# Shaping a minibinder against 4-hydroxybenzoyl-CoA thioesterase

This site on 4-hydroxybenzoyl-CoA thioesterase from Alphaproteobacteria poses a mixed chemical problem. A strand edge offers backbone hydrogen bonds, while the neighboring helix and loops present aromatic rings among charged groups. A binder has to cover the greasy surface without leaving buried polar atoms unpaired.

Target sequence: MAHLMTVDVTFGDCDPAGIVFYPNIFRWMDAGFQKLLRPLGGHQKLCRDLDSLGLGLADAQAQFRSTIRDGDLLELHVSVEKWSARSVTLAYEGRVGERLAFEGREVRCLFIRGKDGIVAGDMNAFRERLEKAE

Starting binder, 64 residues: MEVEIIIRNGNFTIRISFDIDDGFFDDPSDFLLQIFESTEFFRELFSNFPDEDVEVEVDFRDRR

The predicted pose of the binder on its target:
């Protein structure tokens, strides 16, 4: 269930003091999620296959535990924590060596165009494809 | 410190909340600068519907 993405942190990911520019932590979590979709052809292809506007964010939470610096090798672990009928919850851990740098959770929806606007669609087709590819 | 970012995109509201442990930043002023610089980044990263308007609101507070 857990998937690993590594990030070779460089100065461009950091502020002038060499400490992570914190929105990059969220960019890395998103990238980790997008990598789960690669065996399914990636985000855009999957959404075309499912007639979806996108597997987008509905909610996110995080805890920033310790800093990430220029030169660190970040190991991001991504897993599905929970499925519901209309959403999926992703769990994230970022580590530098044995040190926990951050934790995160995201709730994502398969957004579709409904009769009266955009709604969260049924997750079953996405779930089945993802579980088959694992 | 607690941070909350509210992103309104079309008819959806996205809540992003996070807590930052003491010592994550070497200097508290670094965080404030990063907050100031980050609003447009969040607008781009978390917009689910690029054809819809996006409003970003950032609130932060020291819990102690």
């Amino acid at each position: 269930m857990a998937h690993l993405m590594t990030v070779d942190v460089t100065f461009g990911d950091c502020d002038p003091a060499g400490i992570v520019f914190y929105p990059n932590i969220f960019r890395w979590m998103d990238a980790g999620f997008q990598k789960l979709l690669r065996p399914l052809g990636g985000h855009q292809k999957l959404c075309r296959d499912l007639d979806s506007l996108g597997l987008g964010l509905a909610d996110a939470q995080a805890q920033f535990r310790s800093t990430i610096r220029d030169g660190d090798l970040l190991e991001l672990h991504v897993s599905v924590e929970k499925w519901s009928a209309r959403s999926v919850t992703l769990a994230y851990e970022g580590r530098v060596g044995e040190r926990l740098a951050f934790e995160g959770r995201e709730v994502r929806c398969l957004f579709i165009r409904g009769k009266d606007g955009i709604v969260a669609g049924d997750m079953n087709a996405f779930r089945e494809r993802l579980e088959k590819a694992e | 410190m607690e941070v909350e970012i509210i992103i309104r995109n079309g008819n959806f509201t996205i809540r992003i909340s996070f807590d930052i442990d003491d010592g994550f930043f070497d200097d508290p002023s670094d965080f404030l600068l990063q907050i100031f610089e980050s609003t447009e980044f969040f607008r781009e990263l978390f917009s689910n519907f690029p054809d819809e308007d996006v409003e970003v609101e950032v609130d932060f507070r020291d819990r102690r």

All structures and outcomes here are computational predictions about the interface, not measurements. Each design changes the best binder so far, called the working design. Residues belong to the binder unless labeled as the target's.

## 1. D26E/Q34K/L45F

D26 forms a salt bridge with target R69, Q34 hydrogen-bonds to target D15 and nearby backbone, and L45 rests against target F26, R27 and D30. The effect on binding is a probable impairment, so the starting design stays. No reliable placement emerges for the variant, leaving the cause open.

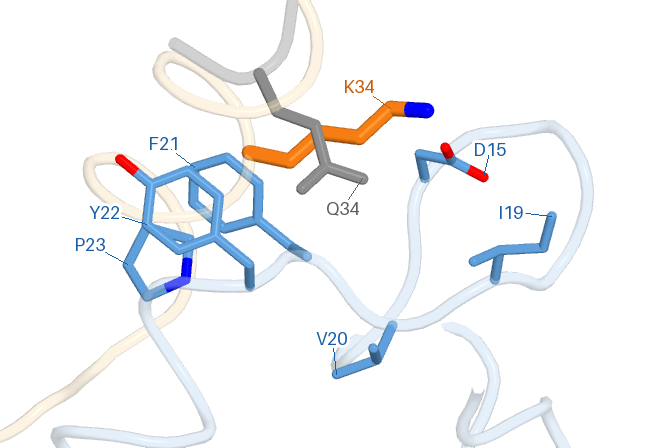
Q34K near target D15, I19 and V20 through P23, with the old side chain gray, the new one orange and target residues blue. The close-ups each come from a single predicted structure, whose polar contacts are dashed; the description keeps to bonds found in a majority of the models.

## 2. I20L/Q34K/N48R

Q34 changes again, now with loop residues I20, which touches target F64, and N48, which hydrogen-bonds to the target's L57 backbone. The variant is predicted to engage the target less strongly and is dropped. Its binding geometry is uncertain. Both designs so far share Q34K, but neither isolates it.

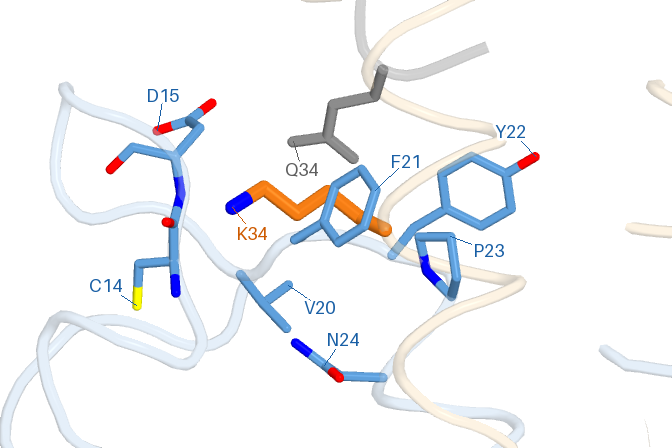
Q34K overlaid on the earlier pose, near target C14, D15 and V20 through N24.

## 3. I7F/F12Q/I16A/I35T

I7 has no lasting target contact. On the second strand, F12 touches target F111, I118 and V119, and I16 touches target F26, L57 and A60. Helix residue I35 meets target Y22. With these changes, the complex is predicted to form more readily, and this becomes the working design.

The binder shifts. Q12 hydrogen-bonds to the target's L57 backbone, A16 nestles among target Y22, F26 and F64, and T35 hydrogen-bonds to target Y22, which F7 grazes. T13 gains backbone pairing with target A58 and A60. Reduced bulk may let the strand settle into a new register, though no single change can take the credit.

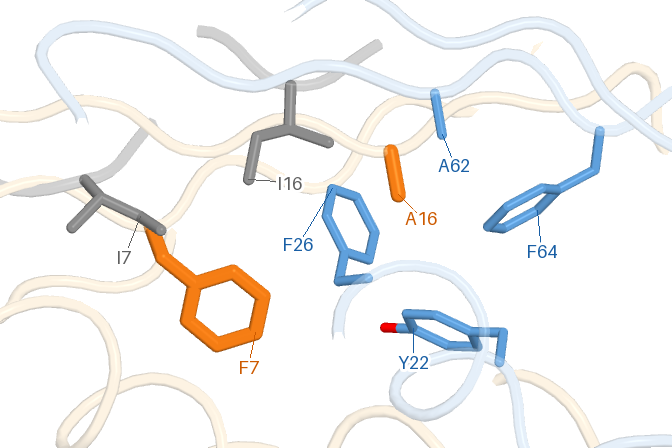
I16A and I7F, with the old binder overlaid on the new pose, near target Y22, F26, A62 and F64.

## 4. I5N/R15E/F24M/F49I

I5 grazes target Y22, and R15 forms a salt bridge with target D59. F24 covers target V20, F64, S66 and T67, while F49 covers target F111 and I118. Modeling suggests a large loss of affinity, and the changes are discarded. No dependable pose results. Repulsion between E15 and target D59, or the loss of aromatic rings, could contribute.

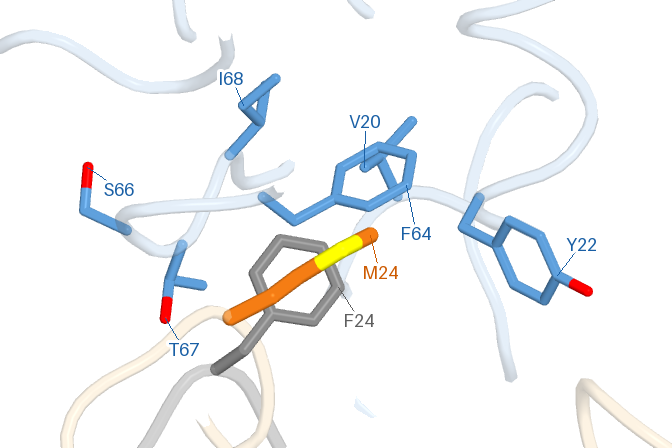
F24M near target V20, Y22, F64, S66, T67 and I68.

## 5. N11F/D22K/Q34K/V58I

N11 brushes target A58, D22 brushes target F64 and R65, and V58 makes no consistent contact. Q34 still hydrogen-bonds to target D15. These changes likely make a tighter binder, and all are kept.

K34 trades its hydrogen bonds for a salt bridge with target D15 and lies against target F21. The other new residues touch lightly at most, so the charge pair is a plausible contributor. Since Q34K also appears in designs 1 and 2, any benefit seems to depend on context.

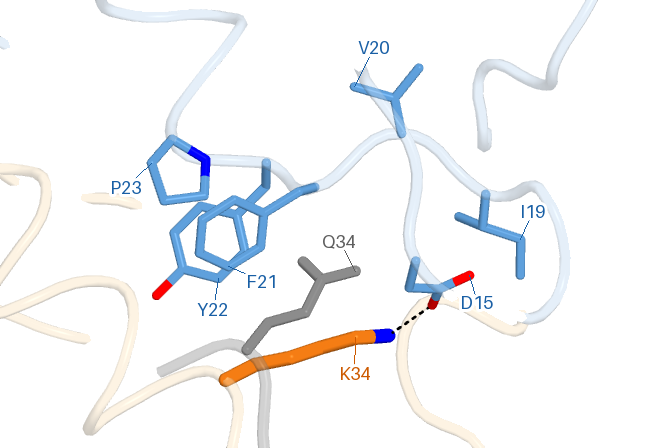
Q34K near target D15, I19 and V20 through P23.

## 6. I5L/F18V/D19E

I5 grazes target Y22, F18 sits against target Y22 and F64, and D19 skims target Q63 and F64. Put simply, the variant is expected to stick less tightly, and it is set aside.

The pose moves. V18 meets target F26 and F64, and E19 pairs with the target's backbone at A62 and F64, but Q12 and T13 lose their bonds to that strand. Gains at one end apparently fail to repay losses at the other.

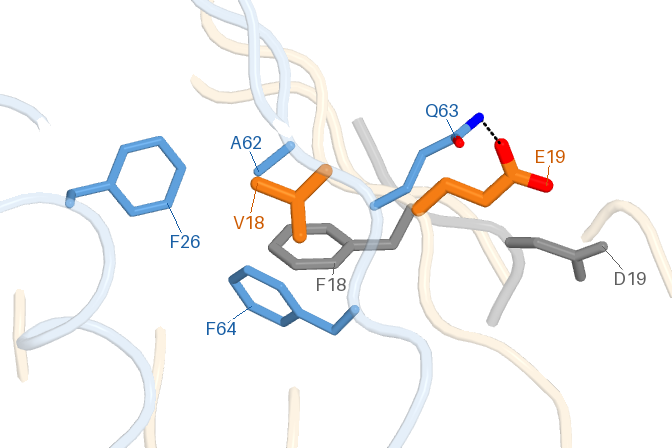
F18V and D19E, with the old binder overlaid on the new pose, near target F26, A62, Q63 and F64.

## 7. Q12R/A16L/F41L

Q12 bonds to the target's L57 backbone, A16 faces target Y22, F26 and F64, and helix residue F41 covers target F21, P23, N24 and R27. The result is a probable large impairment, so the working design stands. The variant cannot be placed reliably. Crowding at position 16 and reduced coverage at 41 are possible causes.

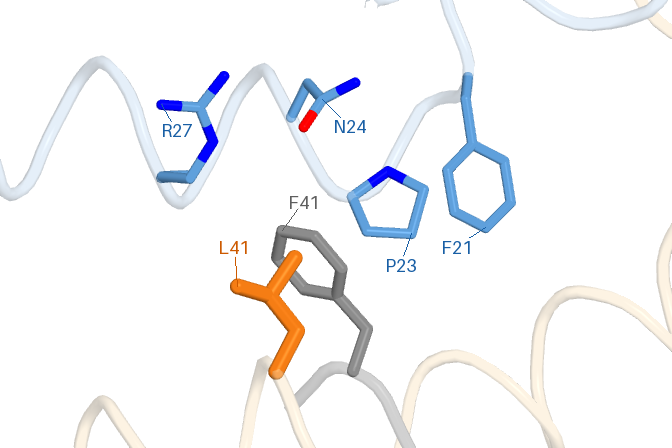
F41L near target F21, P23, N24 and R27.

## 8. I5V/E37D/F41I

I5 skims target Y22, E37 leans on target F21, and F41 spans target F21, P23, N24 and R27. This variant is computed to engage the target less strongly and is not kept.

V5 and D37 preserve the old contacts, but I41 misses target N24, and T35 replaces S38 in hydrogen-bonding to target Y22. A branched side chain may cover this patch less well than a flat ring.

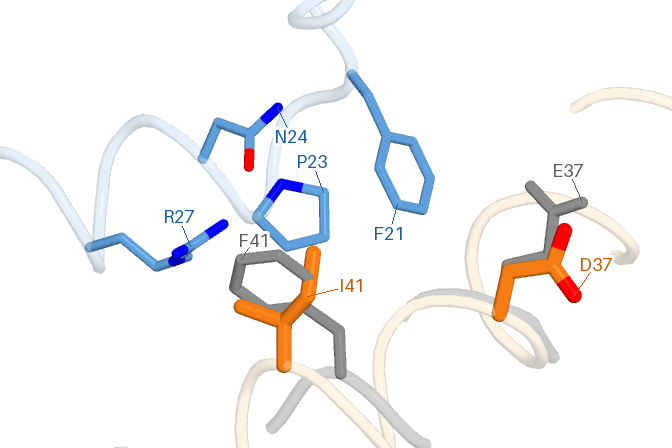
F41I and E37D near target F21, P23, N24 and R27.

## 9. E37R

This change reverses the charge of a helix residue lying against target F21. The complex is predicted to form about as readily, so E37 stays. R37 touches the same ring, suggesting that the contact relies on the side chain's hydrocarbon stem more than its charged tip.

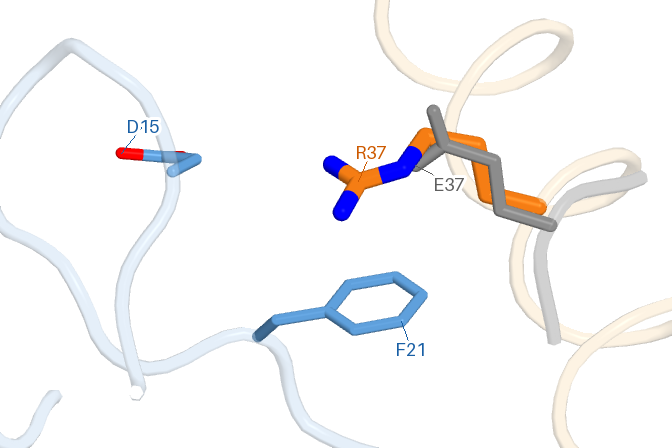
E37R near target D15 and F21.

## 10. S17T/D21S/S38A

S17 pairs with the target's backbone at A62 and F64, D21 has no stable contact, and S38 hydrogen-bonds to target Y22. Modeling suggests a gain in affinity, and the changes carry forward.

T17 keeps the pairing, while A38 gives up the hydrogen bond and fits against target Y22 and P23. Threonine favors strands and alanine favors helices, so both may steady the bound shape.

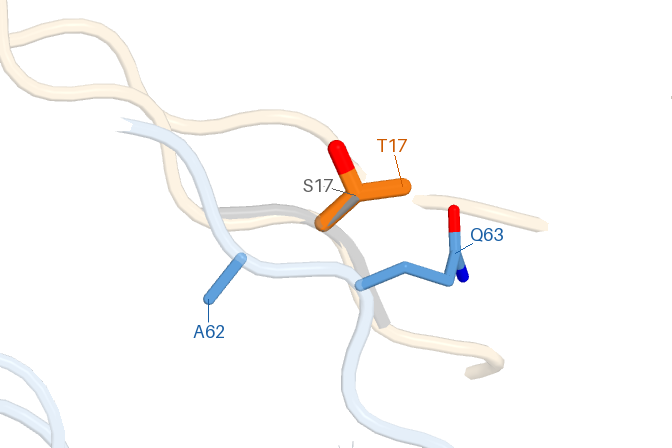
S17T near target A62 and Q63.

## 11. R15I/A16L/F49L

R15 forms a salt bridge with target D59, A16 faces the target's aromatic cluster, and F49 contacts target F111 and I118. These changes likely make a looser binder and are dropped.

I15 retains backbone pairing but loses the salt bridge, and L49 loses steady contact. L16 is accommodated and also reaches target A62, so the losses at 15 and 49 offer the simpler explanation.

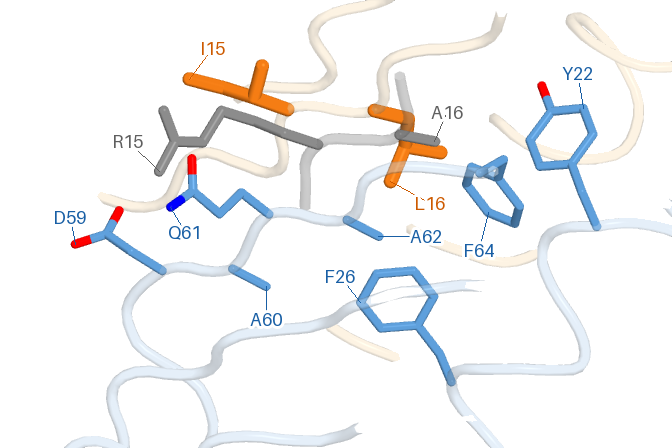
A16L and R15I near target Y22, F26, D59 through A62, and F64.

## 12. E37R/F49Y/P50S

E37 touches target F21, F49 touches target F111 and I118, and neighboring P50 has no lasting contact. In short, this binder is expected to stick more tightly, and it becomes the working design.

Y49 keeps the old contacts and extends to target L53 and G56, while F11 now meets target F111. Because E37R alone makes little difference in design 9, the loop changes probably matter more.

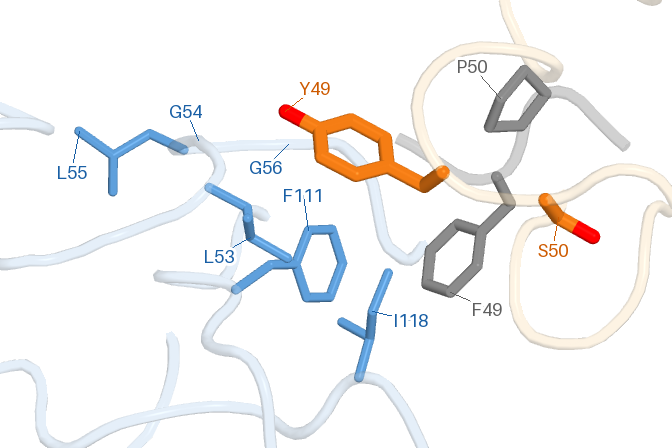
F49Y and P50S near target L53 through G56, F111 and I118.

## 13. I14V/D19F/F24M/A38E

I14 contacts target F26, D19 grazes target F64, F24 lies along target F64 through T67, and A38 abuts target Y22. A large impairment is predicted, and nothing is kept. No clear pose emerges. Glutamate may be hard to bury at position 38, and F24M again removes a ring, but neither is tested alone.

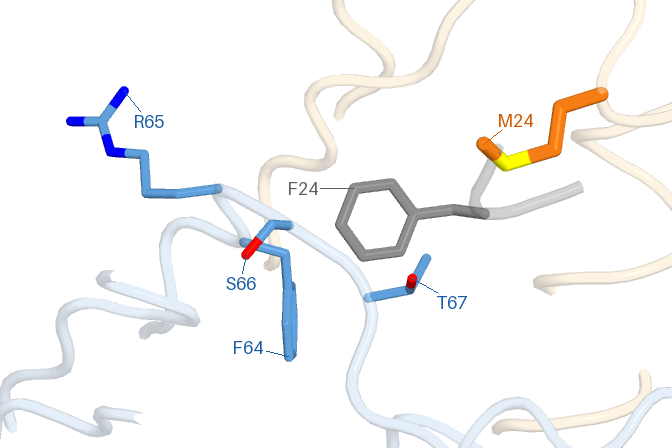
F24M overlaid on the earlier pose, near target F64 through T67.

## 14. S47G

S47 sits in the loop after the helix, without steady target contact. The variant is predicted to engage the target more strongly and is adopted.

G47 makes no steady contact either, but helix residues K34, F41 and F42 regain contact with target F21, N24 and Y22, respectively. Glycine's backbone freedom may help the helix seat itself.

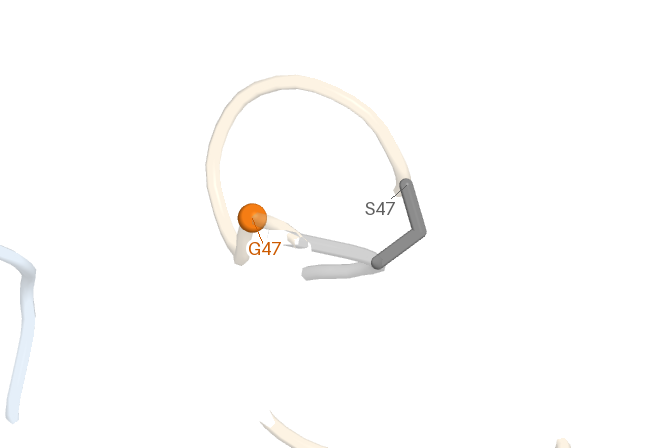
S47G, with the old binder overlaid on the new pose and no target residue close enough to draw.

## 15. F18L/F41W/F42Y

F18 touches target Y22 and F64, F41 touches target P23, N24 and R27, and F42 touches target Y22, P23 and F26. The complex is predicted to form far less readily, so the phenylalanines stay. Without a trustworthy pose the reason is uncertain, but these closely fitted positions may tolerate little reshaping.

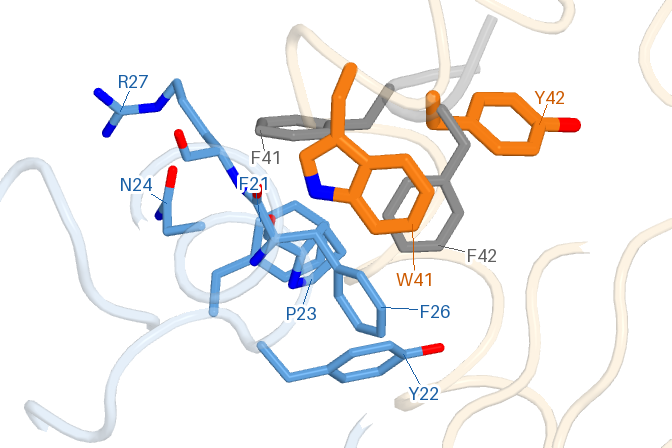
F41W and F42Y overlaid on the earlier pose, near target F21 through N24, F26 and R27.

## 16. F11Q/A16P/F18G

F11 rests on target F111, while A16 and F18 both contact target Y22 and F64. Modeling suggests a steep loss of affinity, and the changes are rejected. No convincing placement is found. Proline lacks a backbone hydrogen-bond donor and glycine offers no side chain for packing, so together they may disrupt the strand.

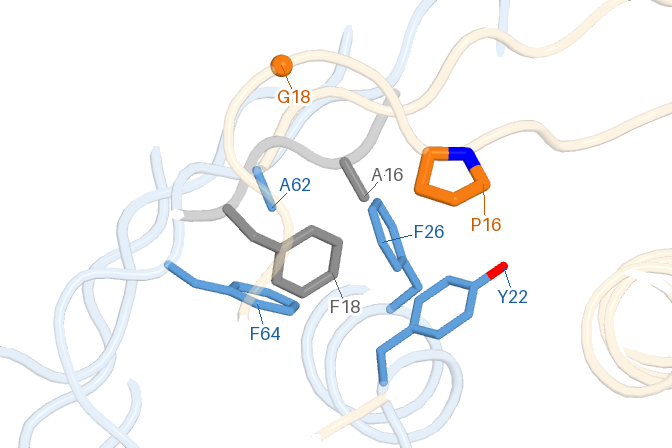
A16P and F18G near target Y22, F26, A62 and F64.

## What this target wants

Design 14 is the best overall, combining the changes from designs 3, 5, 10, 12 and 14. Its interface is modeled with confidence, and it is predicted to bind far better than the start.

Final sequence: MEVEIIFRNGFQTIRATFDISKGFFDDPSDFLLKTFRATEFFRELFGNYSDEDVEVEIDFRDRR

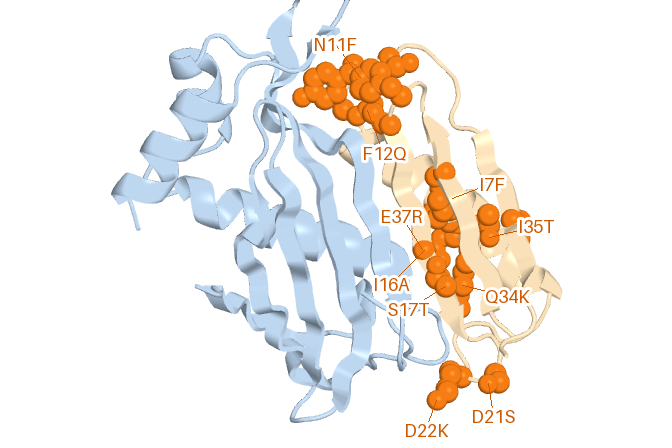
The final complex, with the target pale blue, the binder pale orange and side chains that differ from the start as orange spheres.

The predictions favor a strand whose positions 13, 15 and 17 pair with the target's backbone from A58 to F64. Polar Q12 bonds to the target's L57 backbone, and positive side chains at 15 and 34 complement target D59 and D15, respectively.

Around target Y22, P23, F26 and F64, they favor small residues at 16 and 38, phenylalanines at 18, 24, 41 and 42, and aliphatic residues at 14 and 45. Aromatics at 11 and 49 cover target F111, and glycine suits the loop at 47.

They argue against reshaping the anchoring phenylalanines, removing the positive charge at 15, burying an acid at 38, or putting proline or glycine in the pairing strand. Most of these preferences are inferred from grouped changes, and only S47G shows a predicted benefit on its own.